Student: How does one antibody surface satisfy a site that puts lysines and acidic side chains right beside a greasy patch of leucines? Each charge wants an opposite partner, while the leucines want to be covered by something nonpolar. The target is a glyoxalase/fosfomycin resistance/dioxygenase domain-containing protein from Gammaproteobacteria, and the binder is an antibody Fv, a VH paired with a VL.
Target sequence: MENLNTVEIKSFVPAKDFELSKRFYQTMGFEMSSEFDGIAYFKSGFCSFLLQDFYEPDHSNNFMMHLLVEDAQSWYTHVLKLNLDTEFGIKITELIEQPWGMLEFCLTDPSGVLWRIGENQ
Starting design, VH then VL: VH: EVQLVQSGAEVKKPGESLKISCKGSGYKFKYSRIGWVRQMPGEGLEWLGIIRPLIEEAKYSPSFQGQVTISVDKSINTAYLHWSSLKASDTAMYFCARVKTALDPGYGLIPIIYPWGQGTLVTVSS VL: EIQMTQSPSTLSASVGDRVTITCRASQSIDDDVAWYQQKPGKAPKLLIYKASILHSGVPSRFSASGSGTEFTLTISGLQPDDFATYYCQQDYSTPVAFGQGTKVEIK

Predicted structure:
């Protein structure tokens, strides 16, 4: 039998301005654990993604990330206190209890990537 | 129904202090922003500033910085506009409004200023 | 700060007319524009947001378009209830800014 076991899956998150996007994710509290050849590895606990110095509109339109957290209100308060909307020119929604039981808010990164950050209720 | 209800009209003298209120209902007050808008007699709409109730952080238009204070009391879902010393030039109608950003599947993140309070007329004269 | 410039300042029209109000931003603001109607002594009423989307309950004779720096509000078939002052507003960045207003009056 072929070995089809997987190890990990990660998103390649696009960046219009790679240096700005790196500062954005570090400011949010992700750890940049390595960088090589226009790719930066970001993590928080068991969650990780790759930030790439590459932006193609056809690949990046409607690009979305979902971050499941233990405490959505704590994340929301944290993000608001960082003034990300002012410092990085991005938008942040209200914290809303969705009909399917997720307490969530949304924000964009500097490249327009939509993050949905939520907690299961 | 989502509503913002403002305190009643005020007649004051120069140098007096004043605090007007804006009470929100029908939504989670602490998760939405409240903005304040001034309209002087016969004039247009002027943005004063905005507050995030959850973190109690106010930001002001540069022309109003230091002239007025925006605050909230989350326990009673109320935002305030406060002058420590009124001037005759503070004579105006003052509106509060809910400021939100919503996710719309077809349009992405959409800024909306709705609803508005009914307005509070402040008259400052000797 | 972003400045919003409306024209005309005053517009005289008759019931049934088509009227157009223009708003220009001092820099590109994408489609982050809203339009309001205000009658004397009343709060502004939201008509249009995101440059072209009709707010719930607004009659279809109201329409709007634009992107970047130039935005328009059009009323097709003016009604008696439409005689009011109209404002554009940007929400691209803080602080929020309004146009100076356009008063639509009975000819």

Tutor: Residues are numbered sequentially along each chain. Keep in mind that every structure and every binding effect we discuss is a computed prediction, not a laboratory measurement. Which change comes first?

Student: VH E57D, in CDR-H2. It shortens an acidic side chain by one carbon. What does it do?

Tutor: Predicted binding is essentially unchanged, so the starting design remains the running best. E57 only grazes the target's L80 and N83, and D57 reaches just N83. Nearby, VH K59 loses its H-bond to the target's T86. The charge is the same and the contact was slight to begin with, which probably explains the small effect.

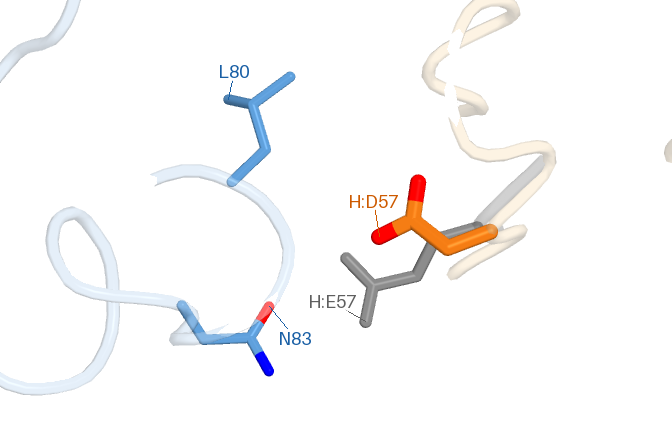
Close-up of VH E57D with the target's L80 and N83; the old side chain is gray, the new one orange and the target blue. Here and below, any dashes link polar atoms that lie close in one sampled model; a bond that most other predictions lack is treated as absent in the text.

Student: Still in CDR-H2, take I55D, a greasy side chain exchanged for a charged one. How does that mutant fare?

Tutor: It is a far poorer predicted binder, and the change is dropped. I55 rests against the target's L80 and K81. With D55 the model no longer settles on a reliable placement, so there are no new contacts to interpret. An acidic group is a poor partner for a leucine, and that mismatch may outweigh any attraction to K81.

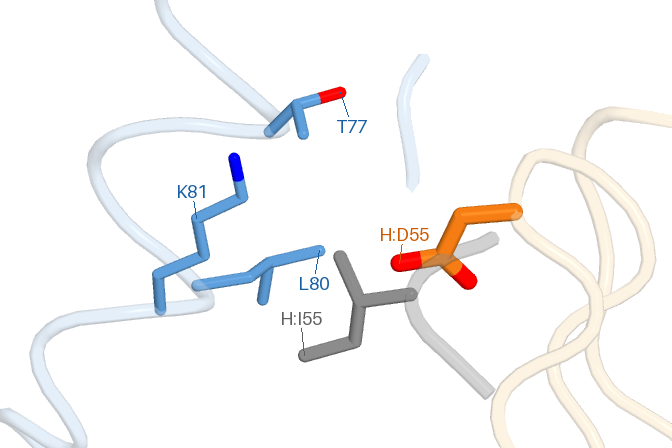
Close-up of VH I55D with the target's T77, L80 and K81.

Student: What about a milder replacement there, with a second change nearby: VH I55T+K59R?

Tutor: This mutant also underperforms in silico by a wide margin, so the start stands. Before the changes, I55 covers the target's L80 and K81, while K59 H-bonds to N83 and T86. Afterwards neither residue has a trustworthy position. Threonine is smaller and more polar than isoleucine, which may hurt, but the pair can't be separated, so K59R may share the blame.

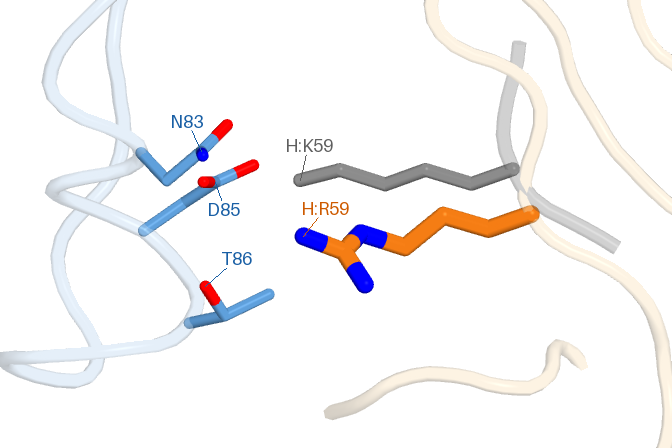
Close-up of VH K59R with the target's N83, D85 and T86.

Student: Next is VH L54K+L109F, one change in CDR-H2 and one in CDR-H3. The first adds a charge, the second an aromatic ring.

Tutor: The pair is computed to be strongly unfavorable, and neither change is kept. L54 sits on the target's Y76. L109 lies deeper in the greasy patch, against K91, T93, L107, T108 and L114. The mutant has no dependable pose. A charge replacing one leucine, or a bulkier ring replacing the other, could each be the cause, and nothing here tells them apart.

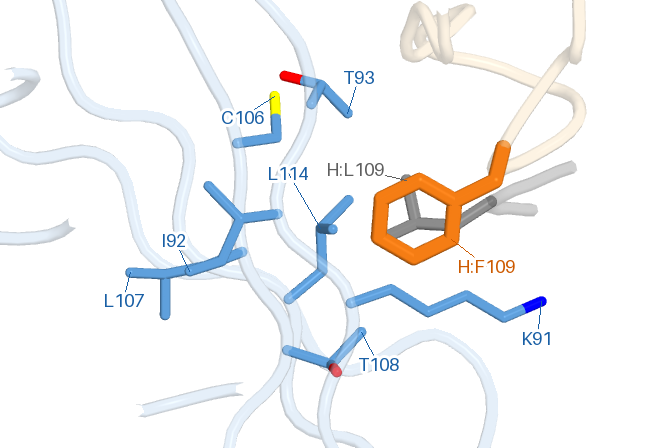
Close-up of VH L109F with the target's K91, I92, T93, C106, L107, T108 and L114.

Student: Now two changes within CDR-H3, VH T101I+I110V.

Tutor: Together they outperform the start in silico, and both are carried forward in the new running best. T101 and I101 touch the same target residues: K91, I92 and T93. Residue 110 has no steady target contact in either form. Some contacts even disappear: Y31 leaves Y76, K59 loses its H-bond to T86, and the VL D91 backbone loses its H-bond to K91. VL K50 also comes near K91, like charge to like. Isoleucine's larger nonpolar surface may compensate, though the pair was never split.

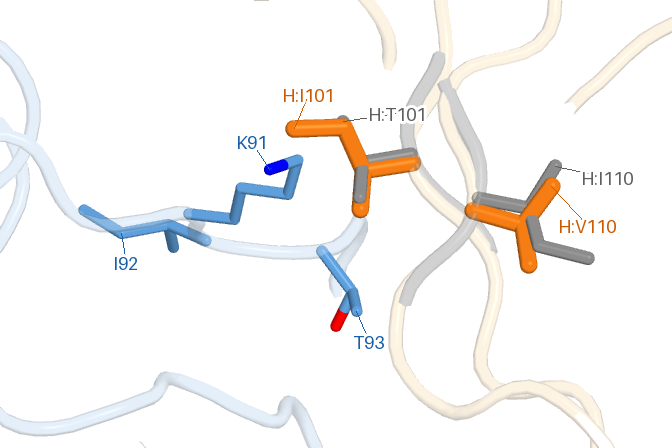
Close-up of VH T101I+I110V with the target's K91, I92 and T93.

Student: On that background, VH R52Y+I112Y puts one tyrosine in CDR-H2 and another in CDR-H3. But doesn't R52 have an acidic partner?

Tutor: It does, and yet this mutant is a better predicted binder; both tyrosines join the running best. R52 lies against the target's L80 and forms a salt bridge with D85. Y52 keeps L80 and gives up the salt bridge. Residue 112 has no steady target contact before or after. Elsewhere, the VH R33 side chain gains H-bonds to the backbone of I92 and T93, and L54 reaches Q73, while S32 and K100 lose their contacts with E94. Perhaps an aromatic ring suits L80 better than a charged chain does, but the credit belongs to the pair.

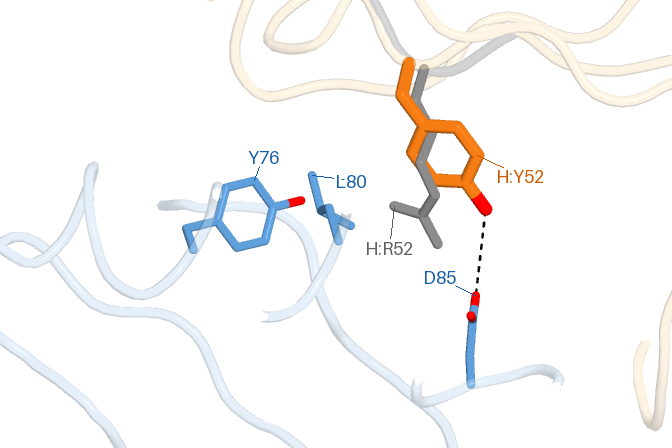
Close-up of VH R52Y with the target's Y76, L80 and D85.

Student: The next mutant touches both chains: VH P105G in CDR-H3 with VL D91E in CDR-L3.

Tutor: Predicted binding is weaker, so the running best stays as it was. The contacts don't account for this. VH residue 105 has no steady target contact as proline or glycine, and VL residue 91 stays at the margin of the target's K91 as either acid. Glycine is more flexible than proline, so a looser loop is one possibility, no more than that.

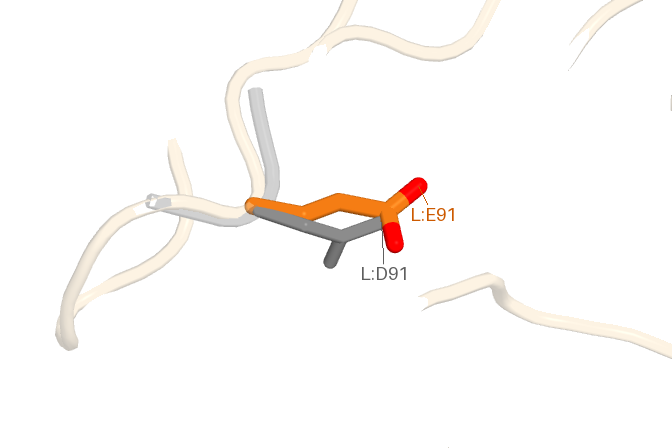
Close-up of VL D91E, with no target residue close enough to be drawn.

Student: Then a single change, VH K100R in CDR-H3. The charge is the same, so does anything shift?

Tutor: Yes, this mutant is a better predicted binder, and R100 is carried forward. K100 merely skirts the target's E94, whereas R100 lies against it and forms a salt bridge. Around it, S32 regains its H-bond and packing with E94, and the backbones of Y31 and L95 pair. As this change stands alone, the gain is its own. Arginine's larger charged group probably engages the glutamate more fully.

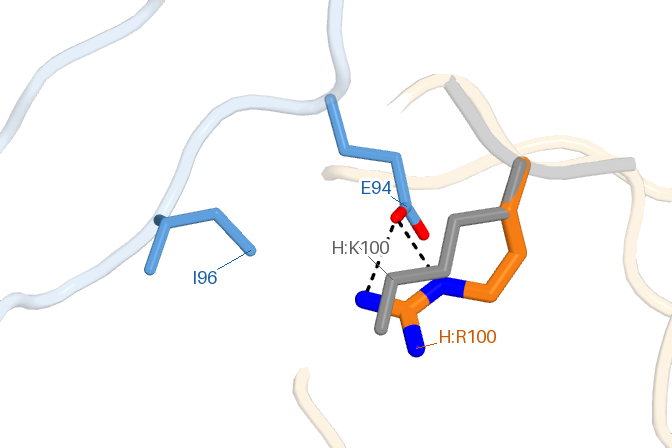
Close-up of VH K100R with the target's E94 and I96.

Student: Back to the leucines, with VH L54I+L103P. One changes a side chain's shape, the other brings in a proline.

Tutor: The result is level with the running best, which is left unaltered. I54 keeps both of L54's neighbors, the target's Q73 and Y76. L103 covers C106, L114 and R116, while P103 moves onto T93, I96 and C106. Y31 trades its contacts with Q73 for packing against E97. All these side chains are nonpolar, which may be why the exchange comes out even.

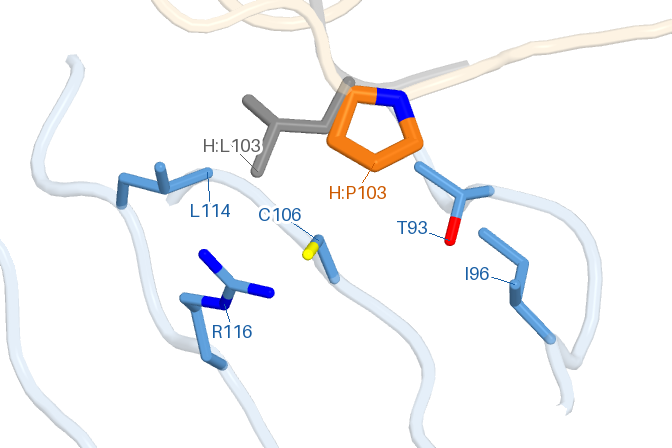
Close-up of VH L103P with the target's T93, I96, C106, L114 and R116.

Student: Suppose the arginine at 100 becomes greasy, along with a trimmed side chain in CDR-L3: VH R100L+VL T94G.

Tutor: That mutant is a poorer predicted binder, and it is set aside. L100 still leans on the target's E94 but cannot form the salt bridge that R100 makes. VL T94 only brushes T86, and G94 doesn't reach the target. Y52 and K59 both pick up contacts with D85, yet R33 loses its H-bond to Y76, and the backbone pairing of I101 with E94 goes too. Losing a charge opposite E94 is the likelier cause, though T94G isn't excluded.

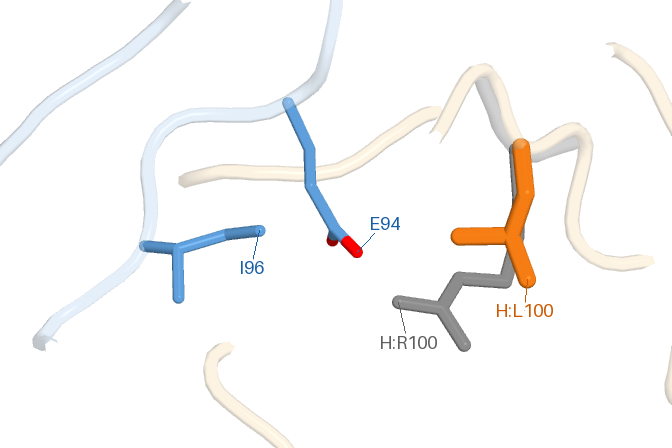
Close-up of VH R100L with the target's E94 and I96.

Student: E94 also faces R98. What does VH K30L+R98Y do, in CDR-H1 and CDR-H3?

Tutor: In silico it underperforms the running best, so neither change stays. R98 makes a salt bridge with the target's E94, and Y98 has no steady target contact. Residue 30 is only marginally near Q73 in both forms. S32 also lets go of E94, and the backbone pairing between Y31 and L95 is lost. An uncharged tyrosine can't replace that salt bridge, a plausible reason for the drop, though K30L came along with it.

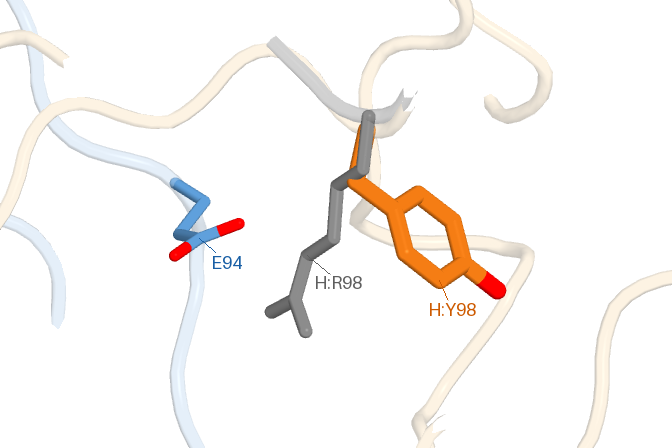
Close-up of VH R98Y with the target's E94.

Student: And VH Y31S+R98L, which takes away an aromatic ring and a charge at once?

Tutor: Predicted binding is much weaker, and the running best holds. Y31 H-bonds to the target's Q73, packs against Q73, L95 and L103, and pairs backbones with L95. S31 has only faint contact with Y76, E94 and L95. L98 loses R98's salt bridge to E94 and touches nothing steadily. K28 also releases E97. Serine is too small to cover what tyrosine covers, and leucine has no charge, so both changes may contribute.

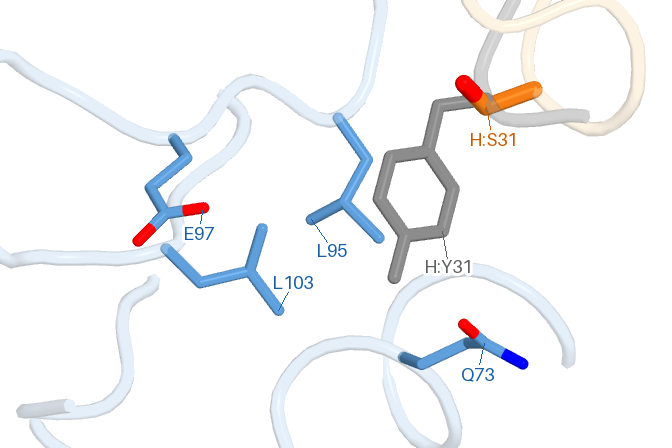
Close-up of VH Y31S with the target's Q73, L95, E97 and L103.

Student: Here is a subtle one: VH L103I, alone in CDR-H3.

Tutor: It is computed to be neutral, so L103 is retained. I103 still covers the target's C106 and L114 but no longer R116. P111 comes off K91, while the backbone of VL Y92 gains an H-bond to that lysine. Leucine and isoleucine are similar in size and greasiness, which fits the even result.

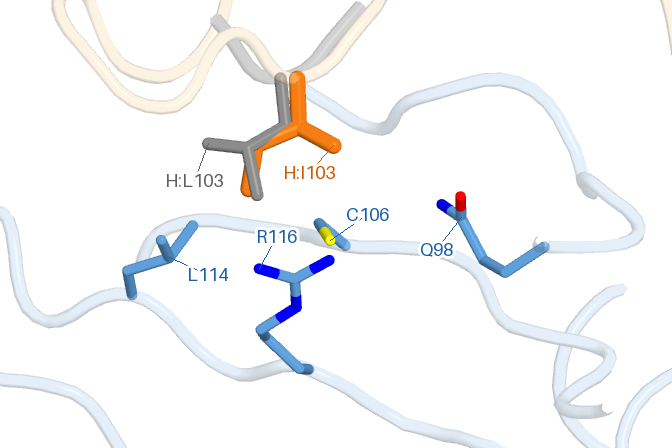
Close-up of VH L103I with the target's Q98, C106, L114 and R116.

Student: Could arginine return to CDR-H2, with a longer acid in CDR-L1? That is VH Y52R+VL D32E.

Tutor: This is computed to be unfavorable, and Y52 and D32 remain. R52 rests on the target's L80 and recovers the salt bridge with D85, while E32 keeps D32's salt bridge with K91. However, R33 loses its H-bonds to Y76 and to the backbone of I92, and Y31 leaves L103. The recovered salt bridge evidently doesn't make up the difference, but which change costs more is unresolved.

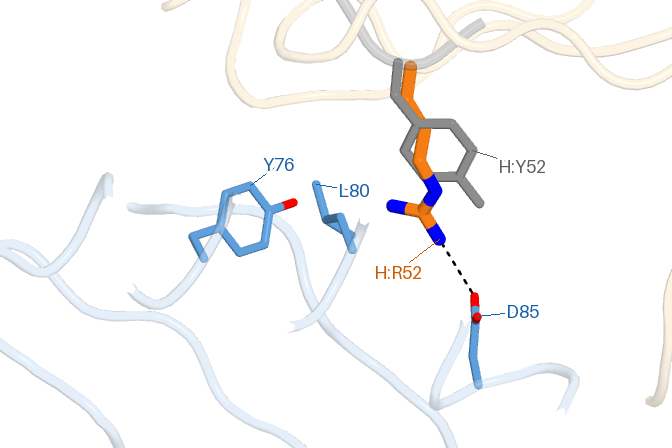
Close-up of VH Y52R with the target's Y76, L80 and D85.

Student: Two light-chain changes now, both in CDR-L3: VL D91N+T94N.

Tutor: They make no real difference to predicted binding, and the running best is kept. The D91 backbone H-bonds to the target's K91, and N91 retains only a faint contact. T94 just brushes T86, and N94 has no steady contact. This edge of the interface probably contributes little.

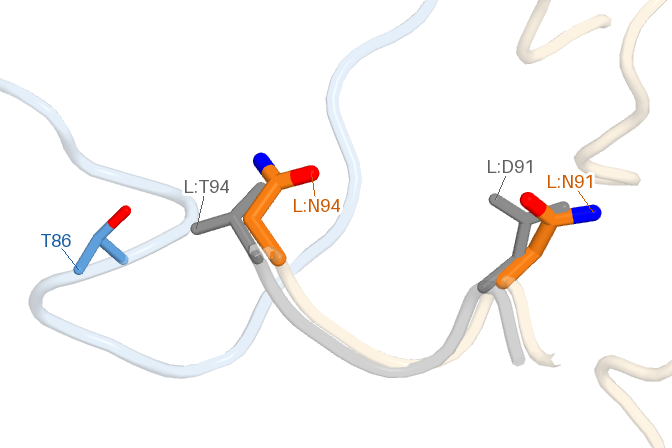
Close-up of VL D91N+T94N with the target's T86.

Student: Finally, VH R98K in CDR-H3, which keeps the positive charge.

Tutor: Even so, it is a poorer predicted binder, and R98 stays. K98 still forms a salt bridge with the target's E94, but S32 loses its H-bond and packing there, and I101 loses its backbone pairing with the same residue. This change is alone, so the loss belongs to it. Lysine's smaller charged group may hold the surroundings of E94 less well.

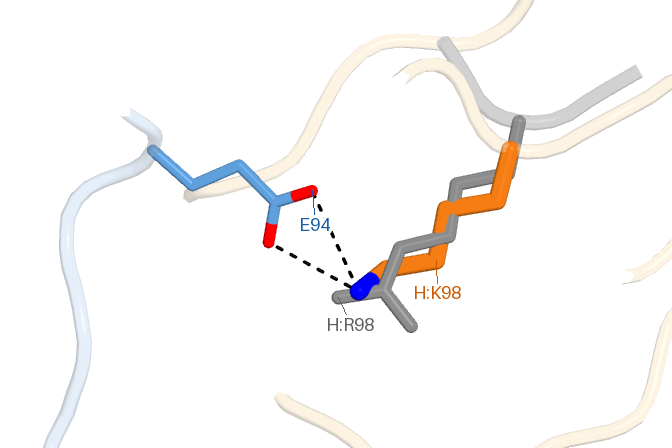
Close-up of VH R98K with the target's E94.

Student: So which design finishes best?

Tutor: The one carrying VH R52Y, K100R, T101I, I110V and I112Y, with VL unchanged. It is a far better predicted binder than the start.
Final design, VH then VL: VH: EVQLVQSGAEVKKPGESLKISCKGSGYKFKYSRIGWVRQMPGEGLEWLGIIYPLIEEAKYSPSFQGQVTISVDKSINTAYLHWSSLKASDTAMYFCARVRIALDPGYGLVPYIYPWGQGTLVTVSS VL: EIQMTQSPSTLSASVGDRVTITCRASQSIDDDVAWYQQKPGKAPKLLIYKASILHSGVPSRFSASGSGTEFTLTISGLQPDDFATYYCQQDYSTPVAFGQGTKVEIK

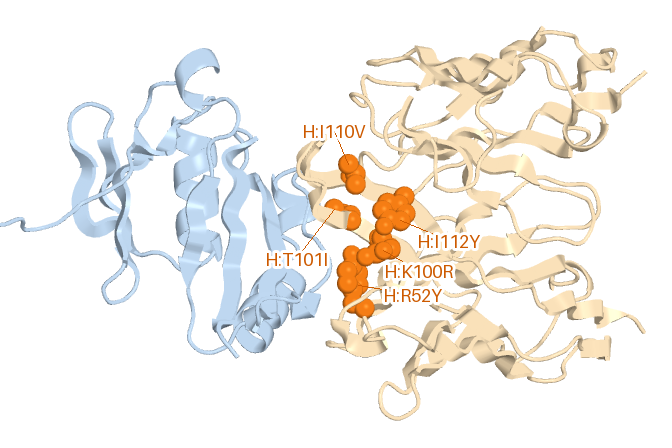
The whole final complex, with the target pale blue, the binder pale orange and the side chains that differ from the start as orange spheres.

Student: What does this target want from a binder, then?

Tutor: The predictions favor arginine at both VH 98 and VH 100, facing the target's E94. Lysine is poorer at each when tested alone, and the uncharged replacements also lose, though always with a partner change. Around L80, they favor a greasy residue at VH 55, where aspartate alone is very costly, and tyrosine at VH 52, though that was only tested in pairs. Over C106 and L114, VH 103 should be nonpolar, with leucine and isoleucine equivalent. Isoleucine at VH 101 looks helpful beside K91, I92 and T93, with its credit shared. Keep the tyrosine at VH 31 and the leucine at VH 109, since the mutants that replace them do much worse, again in pairs. An acid at VL 32 answers K91. What to avoid is a charge set against the leucines, or a salt bridge pursued for its own sake: the one to D85 is given up in the best design. Whether any of this holds in a real sample is unknown.